# Nanobody mutations against a Leuconostoc DUF3892 domain-containing protein

Target sequence: MTKYYIYKVHYTDNHDQFDEVEVFRTIDGQKFSIKTTTKIKRDAMIEKMMAGVIFETIHQKFGSTKWYRGKEIIIDDDSYIKTESSVKKSDNLGRLPEY

Starting nanobody sequence: QVQLQESGGGLVQAGGSLRLSCAASERLPSAHFLGWFRQGPGKEREFAAAINKKTGIQYYADSVKGRFTISRDNDKNTVYLQMNSLKPDDTAVYYCAAFTLRSRSRGNPNGRIAYWGQGTQVTVSS

Here is the predicted structure of the unmutated complex.
């Protein structure tokens, strides 16, 4: 099962949707390499999720070099992409560095 | 009991067209998407196309973009897949599905809801 960890996000100017994420790819399902990154556009991310790929956010703790797992990505009834259920009509990947 | 029934499969020459239909026996309120997956000989089942039940937004795998069109009849719980410009590589059993992309939480290992049809064979000859 392929899994990506999202560590950065690029939102559109009005911040209603993201258009791109930057991810680390897993090694052996539980390990990942911070030296191997790629960017995935929103539409490609949705297609990969349709194909069974799992996306999850990942964070660095303040003042630490350690990475901390966040939340798995869901798609709501209106096709907005989120880390948790909400009625707000926008994408929301939580607190991630933006670029 | 929810049943998804595919129809419209068959044998077609390369370059030809087929239209698949999938009828659901009842509304599927817990599923966000209706769509089509396919499994070729010796391959894993793969995504082909889906439509969001609420918004009508369509999604396609790269391998079928521009050739396949998904559509829905809201009044009859029916989804269609128009397949044009068929290639031998499109040969597969095509499954209708109703599903969600919600998280697989620790407390719910079956959190992704999926209802599957029985499949319909599409064979594209060269």
């Amino acid at each position: 099962m392929t899994k990506y960890y999202i560590y950065k996000v690029h939102y559109t100017d009005n911040h209603d949707q993201f258009d791109e994420v930057e991810v680390f790819r897993t090694i052996d399902g539980q390990k990942f390499s911070i030296k191997t990154t790629t960017k995935i556009k929103r539409d490609a991310m949705i297609e990969k999720m349709m194909a069974g790929v799992i996306f999850e956010t990942i964070h660095q703790k303040f003042g630490s070099t350690k990475w901390y797992r966040g939340k798995e990505i869901i798609i709501d009834d209106d096709s907005y992409i989120k880390t948790e259920s909400s009625v707000k009509k926008s994408d929301n990947l939580g607190r991630l560095p933006e670029y | 009991q929810v049943q998804l029934q595919e129809s419209g499969g068959g044998l077609v020459q390369a370059g030809g067209s087929l239209r698949l239909s999938c009828a659901a026996s009842e509304r599927l309120p817990s599923a966000h998407f209706l769509g089509w997956f396919r499994q070729g000989p010796g391959k894993e089942r793969e995504f082909a196309a889906a439509i969001n039940k609420k918004t009508g937004i369509q999604y396609y795998a790269d391998s079928v973009k521009g050739r396949f069109t998904i559509s829905r009849d809201n009044d009859k719980n029916t989804v269609y897949l128009q397949m044009n410009s068929l290639k031998p590589d499109d040969t597969a059993v095509y499954y209708c599905a109703a599903f969600t992309l919600r998280s697989r939480s620790r407390g719910n290992p079956n959190g992704r809801i999926a209802y599957w049809g029985q499949g319909t064979q599409v064979t594209v000859s060269s």

The target site combines a helical patch, I46 to A51, with the strands and loops from E72 to S79. Exposed hydrophobic side chains, including M49, M50 and I75, lie among the acidic E47, E72, D77 and D78.

Structures and binding effects are computational estimates, with no experimental test behind them. Numbering is sequential along each chain. All mutations are in the nanobody, and each variant is compared with the baseline, the best design so far.

## Y59D+L101N

Y59D+L101N ranks far lower and yields no reliable pose. Y59 in CDR2 contacts target I46 and M50 and hydrogen-bonds to S79, while L101 in CDR3 rests against M49, M50 and I75. Small polar replacements probably suit this hydrophobic surface poorly, although their effects cannot be separated.

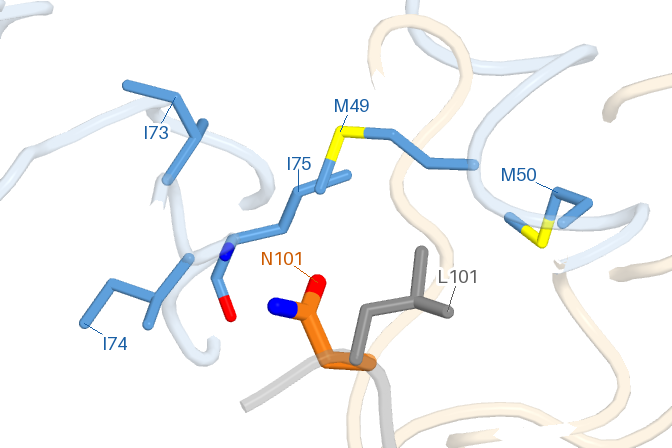
L101N overlaid on the earlier pose near target M49, M50 and I75, with the old side chain gray, the new one orange and target residues blue. Here and below, any dashes link polar atoms that lie close in one sampled model; some don't hold up in repeat predictions, and the text doesn't count them.

## K54I

K54I is predicted to weaken binding, and its pose is uncertain. K54 in CDR2 lies against target D77 and D78, forming a salt bridge with D78. Isoleucine cannot pair with either carboxylate, a likely cause of the decline.

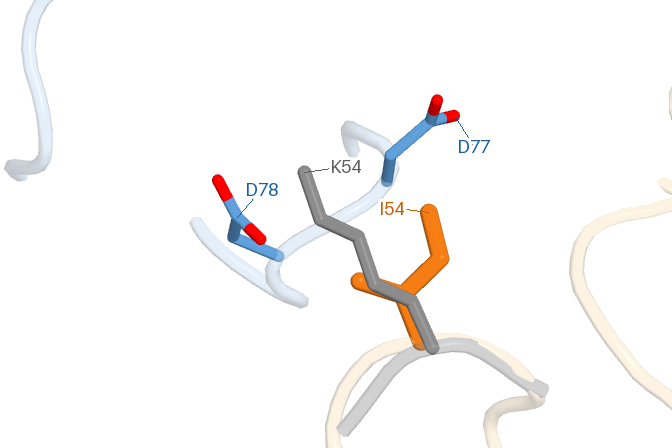
K54I overlaid on the earlier pose beside target D77 and D78.

## F33L+A50L

With F33L+A50L, computed binding goes down sharply and no dependable pose emerges. F33 in CDR1 and A50 in CDR2 both touch target M50. Removing a ring on one side and adding bulk on the other may spoil the fit around this methionine.

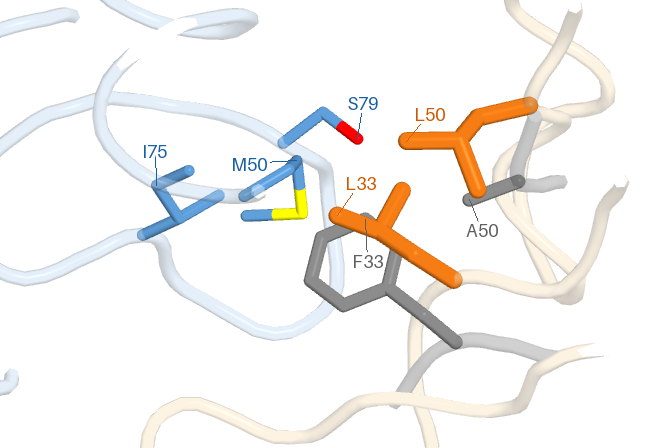
F33L+A50L near target M50, I75 and S79.

## H32Y+S103A

H32Y+S103A ranks higher and becomes the baseline. In CDR1, H32 hydrogen-bonds to target D77, whereas Y32 lies against both D76 and D77. In CDR3, A103 keeps the serine's contact with target E72 without its hydrogen bond. Nanobody K54 gains a salt bridge to D77. Broader contact and added charge pairing may outweigh the lost hydrogen bonds.

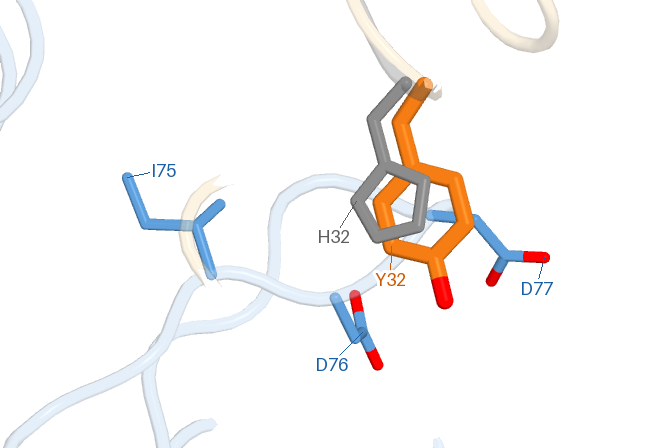
H32Y beside target I75, D76 and D77.

## F33L+A103G

F33L+A103G is predicted to bind much more weakly, with no reliable pose. In the baseline, F33 contacts target M50 and I75, and A103 touches E72. Leucine may cover the hydrophobic pair less well, while glycine removes a methyl group and may loosen CDR3.

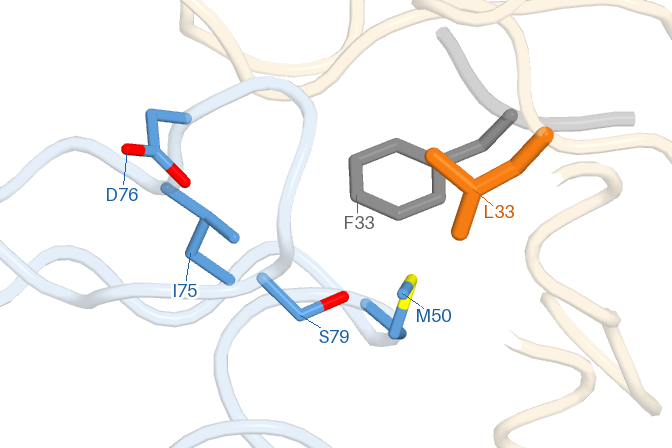
F33L near target M50 and I75.

## T55N+R112H

Computed binding goes down with T55N+R112H. In CDR2, N55 trades the threonine's packing against target D78 for a hydrogen bond to its backbone. In CDR3, R112 forms a salt bridge with target E72, but the shorter, mostly neutral histidine makes no persistent contact. The new bond may not compensate.

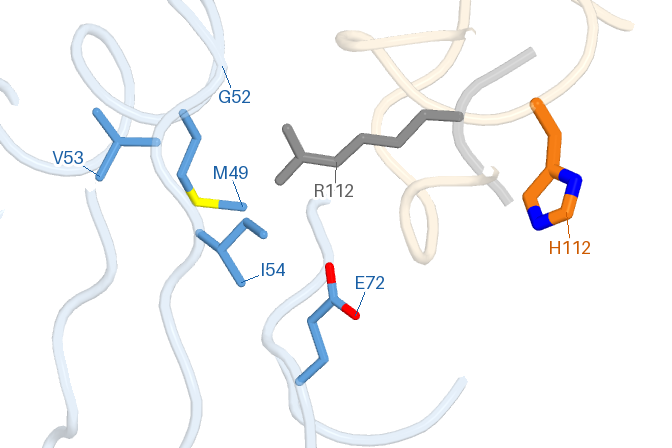
R112H near target M49, G52 and E72.

## A31V+R112F

A31V+R112F ranks lower. Neither alanine nor valine at CDR1 position 31 steadily touches the target, and uncharged F112 gives up the E72 salt bridge without a replacement. Nanobody K54 also loses its bridge to target D77, and L101 its backbone hydrogen bond with I75, suggesting a wider disturbance.

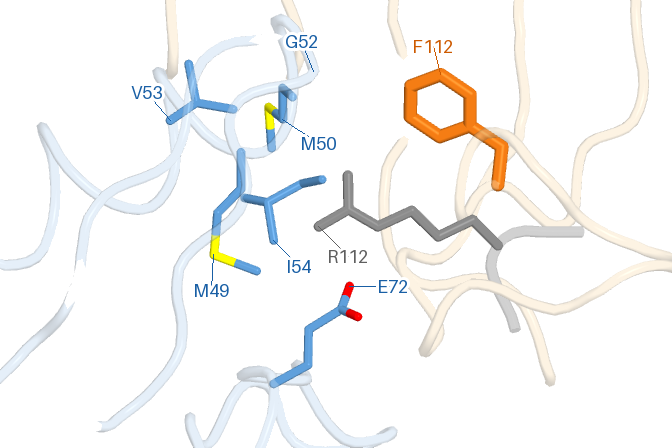
R112F near target M49, M50 and E72.

## L101I+A103P

L101I+A103P leaves computed binding essentially unchanged, so the baseline stays. I101 retains contact with target M49 and I75, including the backbone hydrogen bond, but loses M50. P103 touches target I74 as well as E72, while nanobody K54 approaches the like-charged target K89. These gains and losses may cancel.

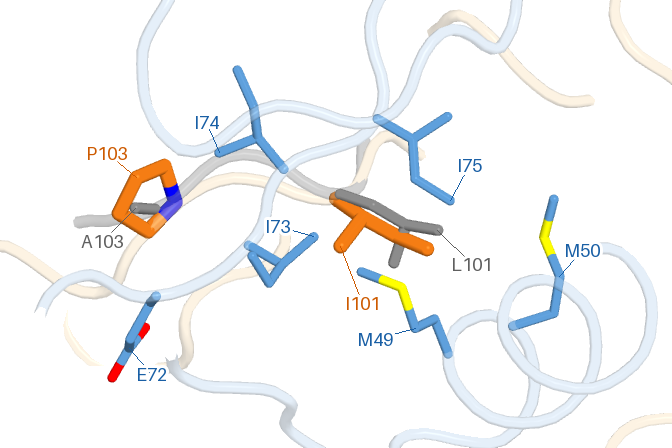
L101I+A103P beside target M49, M50, E72, I74 and I75.

## A50L+F99Y

A50L+F99Y is predicted to weaken binding greatly, and the pose is unresolved. A50 and the CDR3 residue F99 both contact target M50. Extra bulk or a polar hydroxyl could be hard to accommodate against this nonpolar side chain.

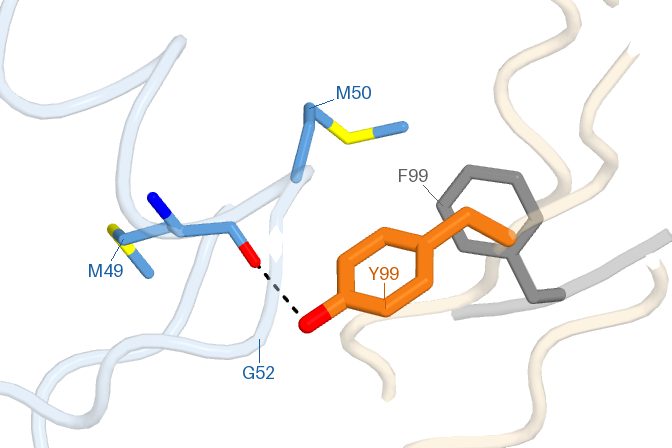
F99Y near target M49, M50 and G52.

## Y32K+Y59F

Y32K+Y59F ranks far lower. K32 forms a salt bridge with target D77 but loses the tyrosine's D76 contact, and K54 loses its own D77 bridge, so the charge pair merely changes hands. F59 still touches target I46 and M50 but cannot hydrogen-bond to S79. A new backbone hydrogen bond between nanobody D62 and target E47 does not rescue the variant.

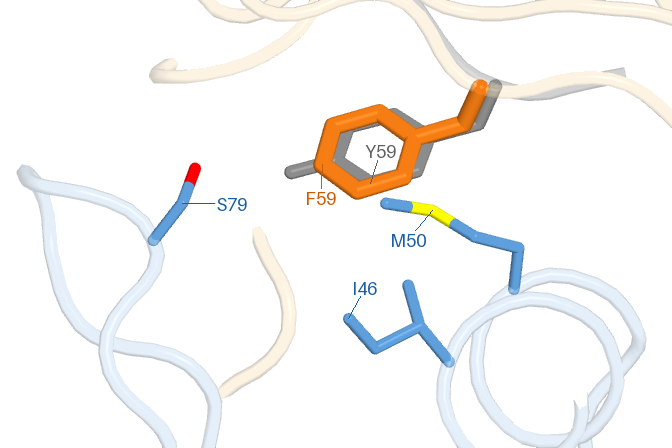
Y59F beside target I46, M50 and S79.

## T55I+Y59F

T55I+Y59F is predicted to bind more weakly. I55 keeps the contact with target D78, and F59 those with I46 and M50, but the S79 hydrogen bond disappears. Nanobody Y32 also leaves target D76 and D77. Removing both hydroxyls may leave CDR2 poorly matched to this polar edge.

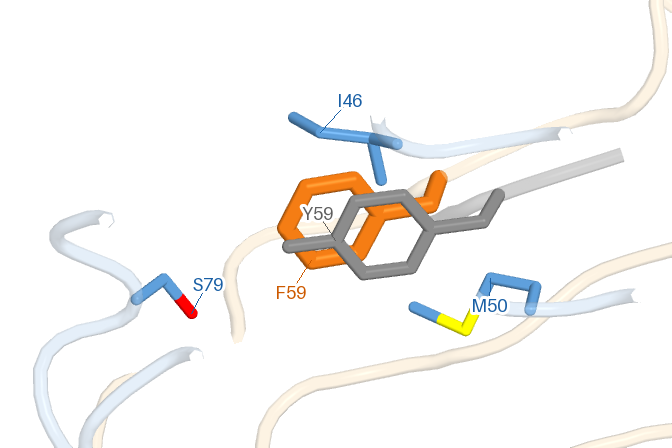
Y59F near target I46, M50 and S79.

## K54H

Computed binding goes down with K54H. The baseline lysine forms salt bridges with target D77 and D78, whereas histidine only grazes them. Together with K54I, this suggests that the position needs a long, positively charged side chain.

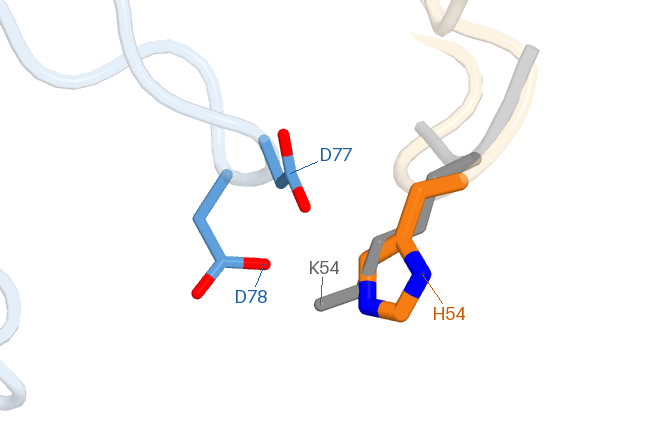
K54H beside target D77 and D78.

## Y59N+R112L

Y59N+R112L ranks lower. N59 still meets target I46 and M50 but lacks the S79 hydrogen bond, and L112 has no lasting contact in place of the E72 salt bridge. Nanobody A103 also leaves E72, while D62 gains a backbone hydrogen bond with target E47. The reduced hold on E72 may contribute.

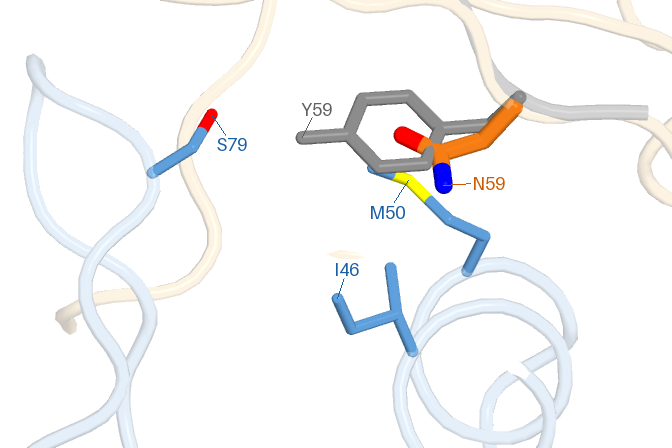
Y59N beside target I46, M50 and S79.

## Y59V+R112I

Y59V+R112I is predicted to bind far more weakly and gives no trustworthy pose. Both replacements are branched and nonpolar, unable to reproduce the tyrosine's hydrogen bond to target S79 or the arginine's salt bridge with E72. Either could contribute to the drop.

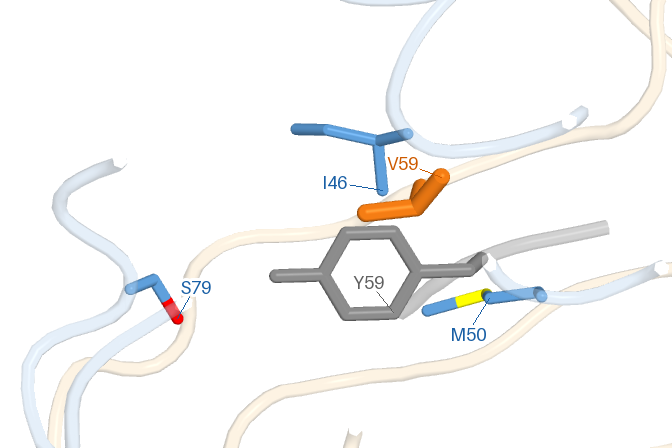
Y59V near target I46, M50 and S79.

## N52F+L101F

N52F+L101F is predicted to weaken binding. In CDR2, N52 hydrogen-bonds to target S79 and the D77 backbone, whereas F52 only leans on these residues. F101 preserves the leucine's contacts. Around target D77, nanobody A31 gains contact and R102 a salt bridge, but Y32 and K54 lose packing, with Y32 also leaving D76. A bulky ring at this polar edge is a plausible cause.

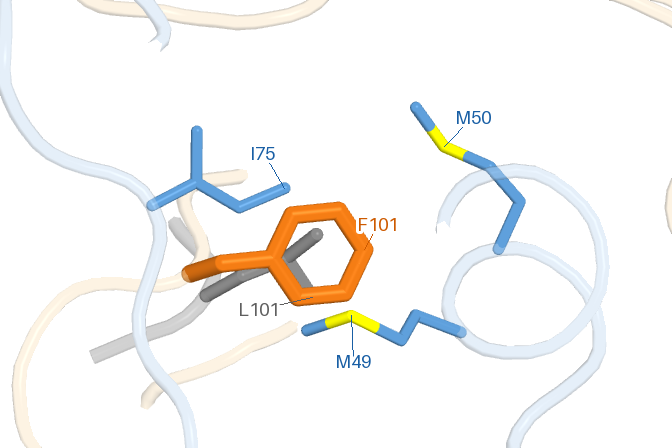
L101F beside target M49, M50 and I75.

## L101I

L101I alone is predicted to strengthen binding and becomes the baseline. Like leucine, I101 contacts target M49, M50 and I75 and shares a backbone hydrogen bond with I75. Nanobody D62 gains a backbone hydrogen bond with target E47, while A103 leaves E72. Isoleucine's preference for an extended backbone may support the pairing with I75, and the neutral result of L101I+A103P suggests that proline offsets the benefit.

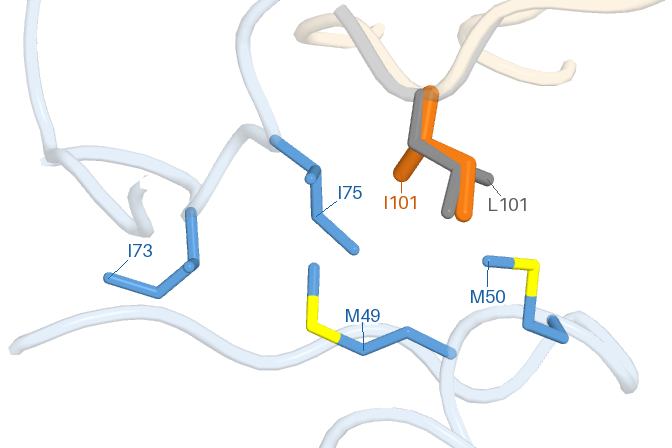
L101I beside target M49, M50 and I75.

## Y59G+R102E

Y59G+R102E ranks higher and is carried forward. G59 gives up the tyrosine's packing and hydrogen bond, only brushing target E47 and M50. In CDR3, E102 has marginal contact around target E72 and I74, much like the arginine. Nanobody T55 now contacts and hydrogen-bonds to S79, and S30 reaches D77, while Y32 leaves D76 and D77 and F47 leaves E47. The interface may settle differently without the ring, but the contacts do not clearly explain the gain or assign it to either mutation.

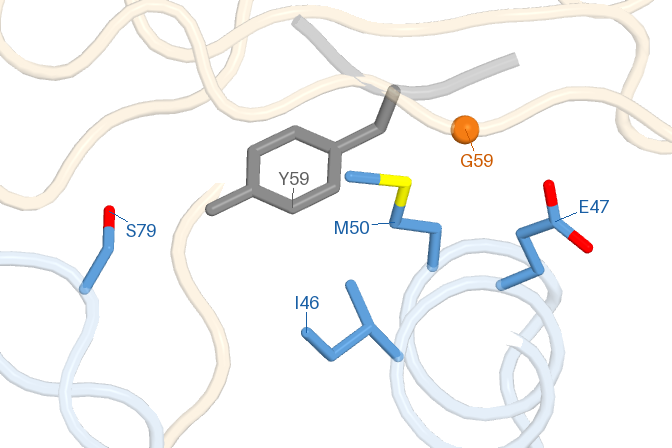
Y59G near target I46, E47, M50 and S79.

## Final design

The best design carries H32Y+Y59G+L101I+R102E+S103A. It ranks far higher than the starting nanobody and has a confidently modeled interface.

Final sequence: QVQLQESGGGLVQAGGSLRLSCAASERLPSAYFLGWFRQGPGKEREFAAAINKKTGIQGYADSVKGRFTISRDNDKNTVYLQMNSLKPDDTAVYYCAAFTIEARSRGNPNGRIAYWGQGTQVTVSS

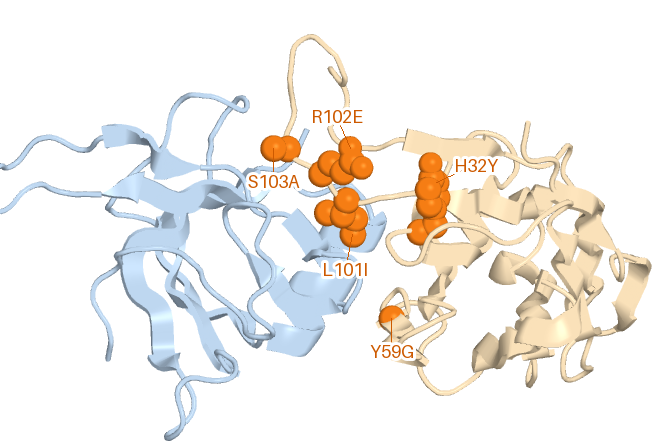
The final complex, with the target pale blue, the nanobody pale orange and side chains differing from the start shown as orange spheres.

## What the target wants from a binder

The predictions favor a close hydrophobic fit around target M50, supplied by nanobody F33, F47, F99 and I101. Isoleucine at 101 also covers M49 and I75 and pairs with the I75 backbone. Variants that shrink F33, enlarge A50, or add polarity at 99 or 101 all rank far lower, although each carries a second mutation.

At the acidic rim, the predictions favor positive side chains in specific places. Lysine at 54, paired with target D78, has the clearest support, while K65 pairs with E47 and R104 with E72. Arginine at 112 also appears worth keeping, since every variant replacing it ranks lower, though in the final model it bonds to the backbone of target M49 and M50. Added positive charge is no guarantee, as Y32K+Y59F shows.

Near target D77 to S79, the predictions favor retaining the small polar N52 and T55 over hydrophobic replacements. Position 59 need not keep its ring: glycine works alongside R102E, with T55 bonding to S79, whereas variants with aspartate, asparagine, valine or phenylalanine there rank lower. The changes most worth avoiding are those that disturb the fit around M50 or remove the charge at 54.